Client: The target is the peptidase C4 domain of the papaya ringspot virus polyprotein: GKSLCQGMRNYNGIASVVCHLKNTSGKGKSLFGIGYNSFIITNRHLFKENNGELIVKSQHGKFIVKNTTTLQIAPVGKTDLLIIRMPKDFPPFHSRARFRAMKAGDKVCMIGVDYQENHIASKVSETSIISEGTGDFGCHWISTNDGDCGNPLVSVSDGFIVGLHSLSTSTGDQNFFAKIPAQFEEKVLRKIDDLTWSKHWSYNINELSWGALKVWE

The starting minibinder is: ERTVTMTYDELIALERRIFDLLRAGDYDEARRLKAPYDRVTYVNANGETVTEPFETLLATQLAAWAFADDGEVDVDEFLAALQ

A model of the two together, with the target as the first chain:
Amino acid sequence: GKSLCQGMRNYNGIASVVCHLKNTSGKGKSLFGIGYNSFIITNRHLFKENNGELIVKSQHGKFIVKNTTTLQIAPVGKTDLLIIRMPKDFPPFHSRARFRAMKAGDKVCMIGVDYQENHIASKVSETSIISEGTGDFGCHWISTNDGDCGNPLVSVSDGFIVGLHSLSTSTGDQNFFAKIPAQFEEKVLRKIDDLTWSKHWSYNINELSWGALKVWE
Amino acid sequence: ERTVTMTYDELIALERRIFDLLRAGDYDEARRLKAPYDRVTYVNANGETVTEPFETLLATQLAAWAFADDGEVDVDEFLAALQ
Repeated sequence: GKSLCQGMRNYNGIASVVCHLKNTSGKGKSLFGIGYNSFIITNRHLFKENNGELIVKSQHGKFIVKNTTTLQIAPVGKTDLLIIRMPKDFPPFHSRARFRAMKAGDKVCMIGVDYQENHIASKVSETSIISEGTGDFGCHWISTNDGDCGNPLVSVSDGFIVGLHSLSTSTGDQNFFAKIPAQFEEKVLRKIDDLTWSKHWSYNINELSWGALKVWE
Repeated sequence: ERTVTMTYDELIALERRIFDLLRAGDYDEARRLKAPYDRVTYVNANGETVTEPFETLLATQLAAWAFADDGEVDVDEFLAALQ
């Protein structure tokens, strides 16, 4: 499969830690996340329901968490982000992905991975300027499909992840991403054990402040 | 083309007012309130002065608030109503 569009930055390194996540709770929901050591950074809306299995496809193969209520999760900021602490028997990622807050006028591409039965193919989108929204979401113009949530938006200039694709209009002509908060590496990743970890699936977007009070604005 | 400078708090308040009108089903008033603004200049959370189309700022903030409302509002309907 096609792996690179420009030979830029650490795209292969980022693609190597993009995970496909299926939460079989309720009607089921599939999207992507970013591996970091024994953790996965993903969209908060993956866990609207919490009464099934989490199926993770990654470079390590397929891993199944049989009961999602055993997972510890922590929300990130007031945007569509959360972090999953994977069980001890999950093989860790050795990520070289870097994260930063977006800057107005940043140019990005979206990196995705297709986990087929006998084949793993990485994808790099066309580039887009991104626009800052007023709050904790931004806007991008990369064409997306329903299953693209969680894929990282990566700055062309320095290879940092600046957001995760979050939602689109039904026509697909407006696309929105969850911003990586300011100082994400310093205040979240470096202090990841200090986050407010909870097995309580009753998270919704209105509970963002519970798990992140000490780390986010 | 009209460019209006607002503080961050003024911009958020305007966007919230429009969102609340849409939630109440008052689409005519939401469109009327949106209509004077073409581009907005403001200072963002990083301290940068930016100028963006109000339509883009509003659409993004409506999507964020609809997401925060856990799917109780239809963001596609709201955006279509503002056209």

Consultant: Nothing here is measured; all structures and effects on binding are computed predictions.

Client: How would you categorise the binder mutant T56I/V73G?

Consultant: Affinity-neutral, by prediction. T56 in helix 3 rests against target C139, whereas isoleucine only grazes it and its surroundings in a shifted pose. Loop position 73 makes no lasting contact either way. The start remains the running best.

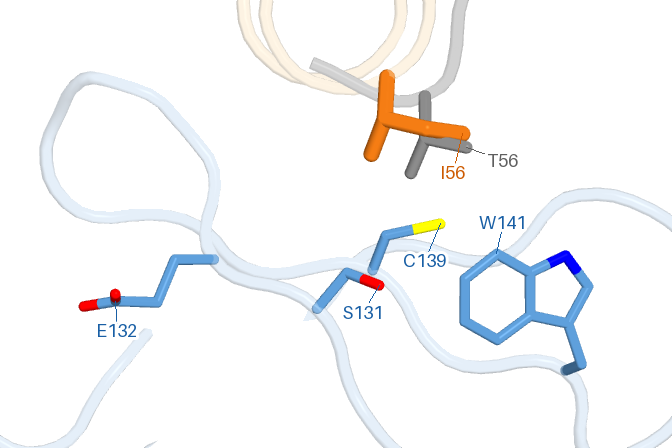
T56I beside target S131, E132, C139 and W141, with the old side chain gray, the new orange and target residues blue. Each close-up shows one of several predicted models, with close polar atoms joined by dashes; a bond that most other predictions lack is treated as absent in the text.

Client: Would E72K/V73D mature affinity?

Consultant: No, predicted affinity stays flat, so neither change is kept. Both loop positions stay off the target, which may be why their charges matter little.

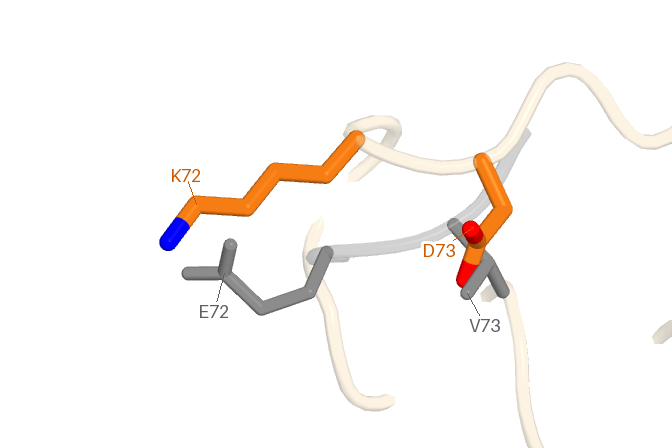
E72K/V73D, with no target residue near enough to draw.

Client: Does T56I/V75L disrupt association?

Consultant: No, modelled association improves, making this the running best. I56 reaches target W141 as well as C139, and L75 in helix 4 brushes target L167 and F176. Extra hydrocarbon plausibly suits these nonpolar patches, but T56I brings no gain alongside V73G, so it cannot take sole credit.

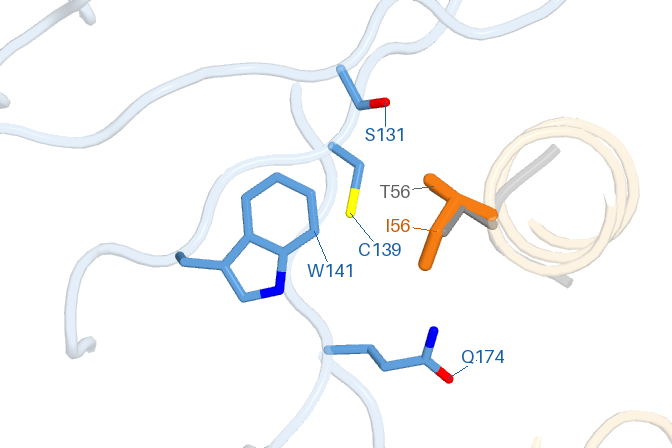
T56I with target S131, C139, W141 and Q174.

Client: After L11Q/V50Y, is binding more or less avid?

Consultant: Far less avid, the prediction suggests. In the running best, L11 in helix 1 lies against target T134, and V50 in strand 3 skims target A104. The mutant has no reliable placement, so blaming polarity at 11 or bulk at 50 is conjecture.

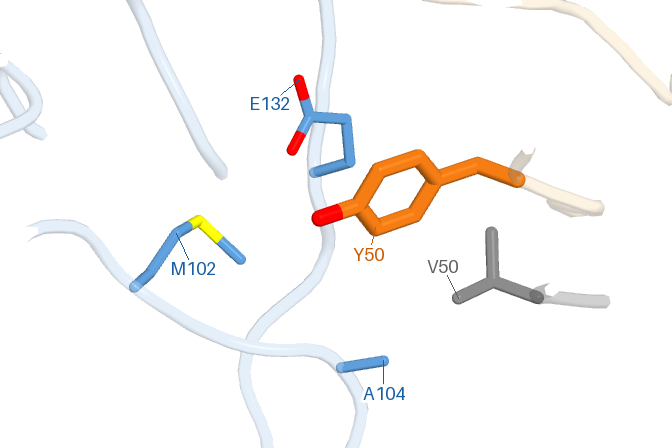
V50Y with target M102, A104 and E132.

Client: Is I56T/F67A worse than the running best?

Consultant: Yes, it is predicted to be worse. F67 in helix 3 nestles among target R44, T79, D80, F137 and L208; alanine meets only W210 as the pose moves. T56 also gives up target W141. Losing the ring probably hurts, though the changes are not separated.

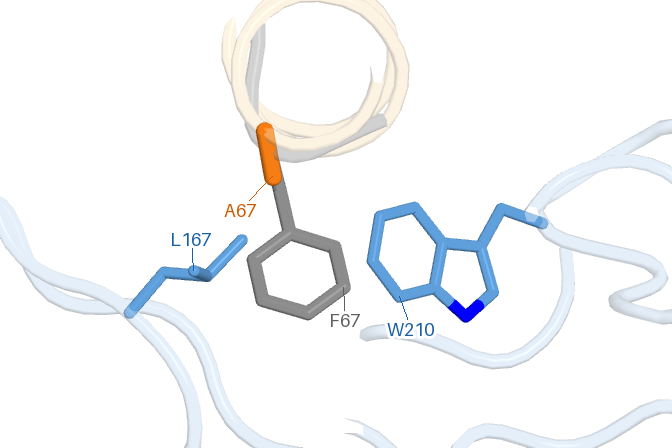
F67A with target L167 and W210, the old binder overlaid on the new pose.

Client: Which category fits T60M/A66P?

Consultant: Strongly affinity-reducing, as modelled, with no trustworthy pose. T60 fits against target G133, F137, G138 and F176, where methionine may be too long. A66 has no stable contact, but proline could distort helix 3.

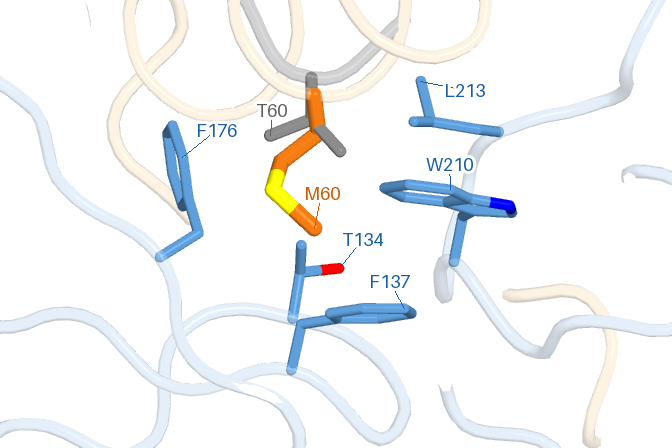
T60M with target T134, F137, F176, W210 and L213, the old binder overlaid on the new pose.

Client: Would Y8S/I56V count as affinity-maturing?

Consultant: No, expected affinity is about level, and the running best stands. Y8 in helix 1 leans on target T134; serine instead hydrogen-bonds to target W216 in an altered pose. Valine retains target C139 and W141, suggesting a smaller branched hydrophobe can serve.

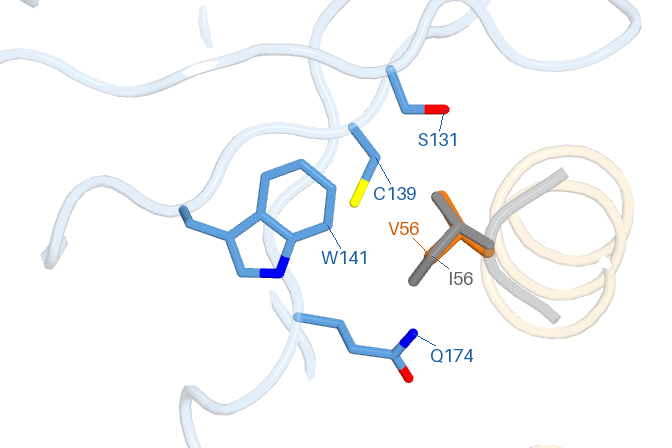
I56V with target S131, C139, W141 and Q174.

Client: Does A64V/F67R disrupt association?

Consultant: Yes, severely, according to the prediction. A64 and F67 both touch target F137. Valine may crowd it, and arginine may suit it less than a phenyl ring despite target D80 nearby, but no dependable pose emerges to settle this.

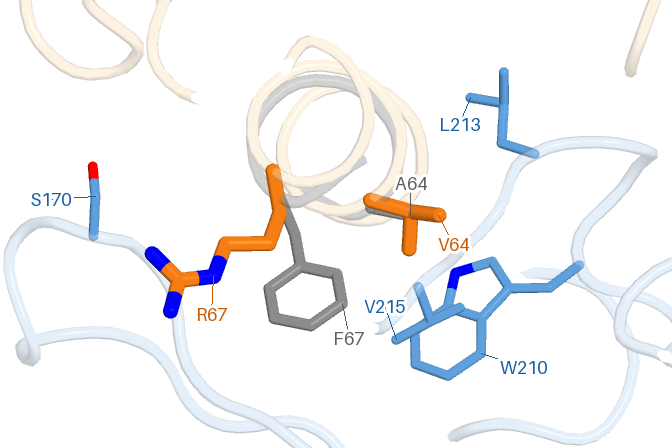
A64V/F67R with target S170, W210, L213 and V215, the old binder overlaid on the new pose.

Client: Does A66L/D69P bind more or less avidly?

Consultant: Less avidly, as computed. Previously unengaged, these positions now put L66 against target W210 and loop residue P69 against target K48 and I205. However, the binder shifts, separating L11, I56 and T60 from target T134, C139 and F137 respectively, which may outweigh the gains.

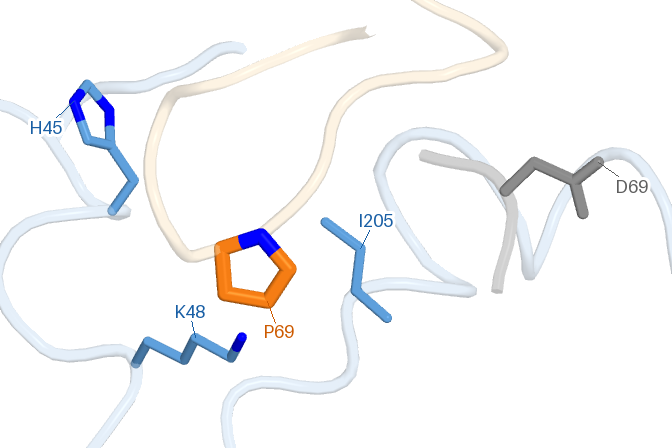
D69P with target H45, K48 and I205, the old binder overlaid on the new pose.

Client: Is V73W/L75W a poorer binder than the running best?

Consultant: Yes, far poorer by prediction. Position 73 still lacks a stable partner, while W75 spreads over target L167, S168, T169 and F176. Binder A59 loses target F176, so the large ring may interfere with helix 3's seating.

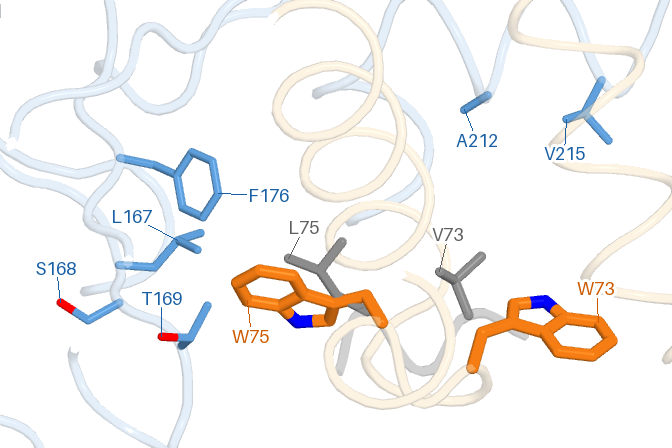
V73W/L75W with target L167, S168, T169, F176, A212 and V215.

Client: How would you classify V4T/Y42F?

Consultant: Affinity-enhancing in the model, and both changes carry forward. Y42 in strand 2 only skims target E132, G133 and T134; phenylalanine settles onto T134, perhaps helped by shedding the hydroxyl. Position 4 in strand 1 stays off the interface, though it could contribute indirectly.

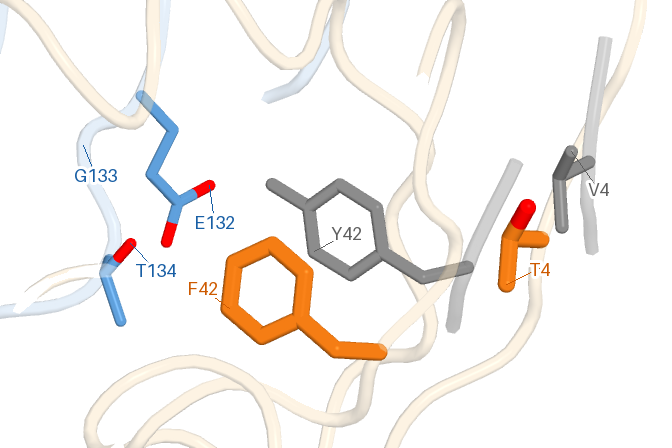
V4T/Y42F with target E132, G133 and T134.

Client: Is I12V/E72K affinity-maturing?

Consultant: No, computed affinity hardly moves, so neither is retained. Position 12 in helix 1 trades target T134 for V215, possibly an even exchange, and position 72 remains unengaged.

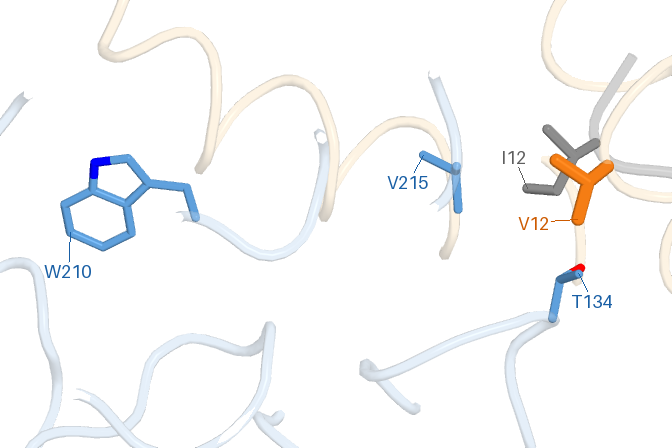
I12V with target T134, W210 and V215.

Client: Is association disrupted by N44R/W65I?

Consultant: No, it is predicted to strengthen, giving a new running best. N44 in strand 2 hydrogen-bonds to target E132. The longer, positive arginine forms a salt bridge there and hydrogen-bonds to the backbone of target G133 and T134, despite target K179's like charge nearby. In helix 3, position 65 exchanges target L213 for W210 and W216, suitable partners for isoleucine. Either change could be responsible.

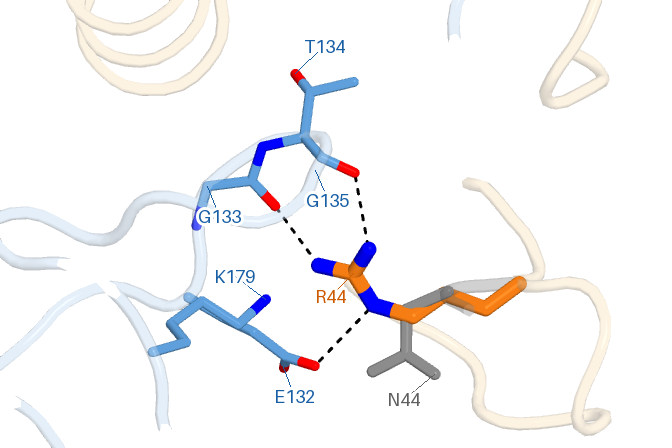
N44R with target E132, G133, T134, G135 and K179.

Client: With Q61E/A68N, is binding more or less avid?

Consultant: Less avid, the model indicates. Position 61 keeps target T134, swaps W210 for V215 and hydrogen-bonds to G135's backbone. A68 touches target L208 and makes a backbone hydrogen bond to Y203; asparagine meets only I205. Added charge and polarity may unsettle this end of helix 3.

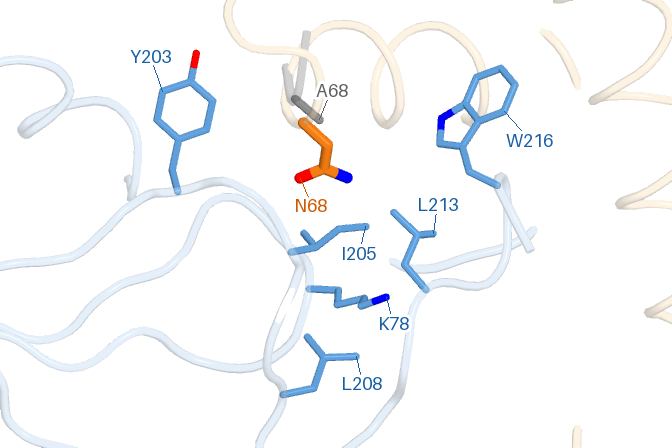
A68N with target K78, Y203, I205, L208, L213 and W216.

Client: Does A59L/L75K bind worse than the running best?

Consultant: Yes, predicted binding is far worse. L59 keeps alanine's partner, target F176, but binder T60 loses it, suggesting crowding. K75 leaves the nonpolar target L167 and F176 for S168 and T169, and its hydrogen bond to S168's backbone apparently cannot compensate.

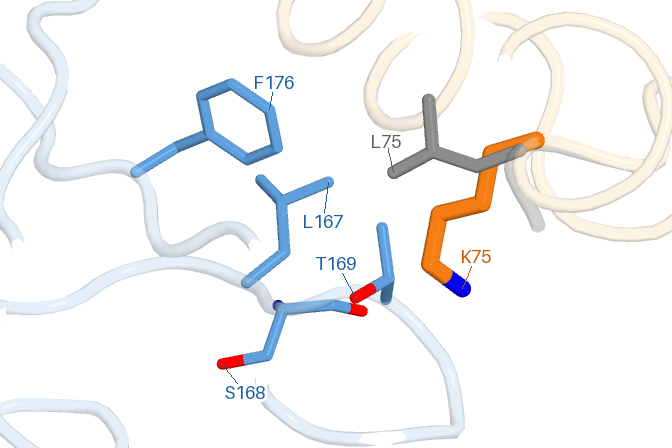
L75K with target L167, S168, T169 and F176.

Client: Which design is best overall?

Consultant: V4T/Y42F/N44R/T56I/W65I/V75L, predicted to bind far better than the start, with a confidently modelled interface: ERTTTMTYDELIALERRIFDLLRAGDYDEARRLKAPYDRVTFVRANGETVTEPFEILLATQLAAIAFADDGEVDLDEFLAALQ

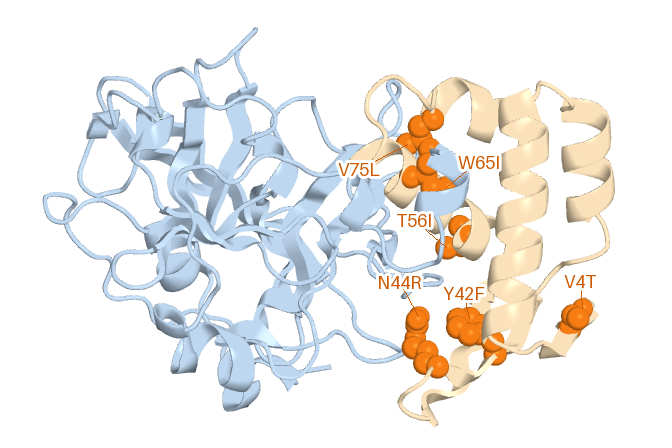
The final complex, target pale blue and binder pale orange, with side chains that differ from the start as orange spheres.

Client: What does this target want from a binder?

Consultant: The predictions favor a closely fitting helix 3: a branched hydrophobe at 56 against target W141, small residues at 59, 60, 63 and 64 over target F137 and F176, an aromatic at 67, and isoleucine at 65 beside target W210 and W216.

Around target E132 to T134, they favor arginine at 44, nonpolar L11 and L57, and hydrogen bonds from E15 and E52. F42 accompanies a gain, though its contact does not persist. Binder D70 pairs with target K48, and binder D76 hydrogen-bonds to target S170.

They disfavor mutants with proline in or just after helix 3, larger residues on its small-residue face, alanine or arginine at 67, or tryptophan or lysine at 75. Because the changes come in pairs, each individual preference remains an inference.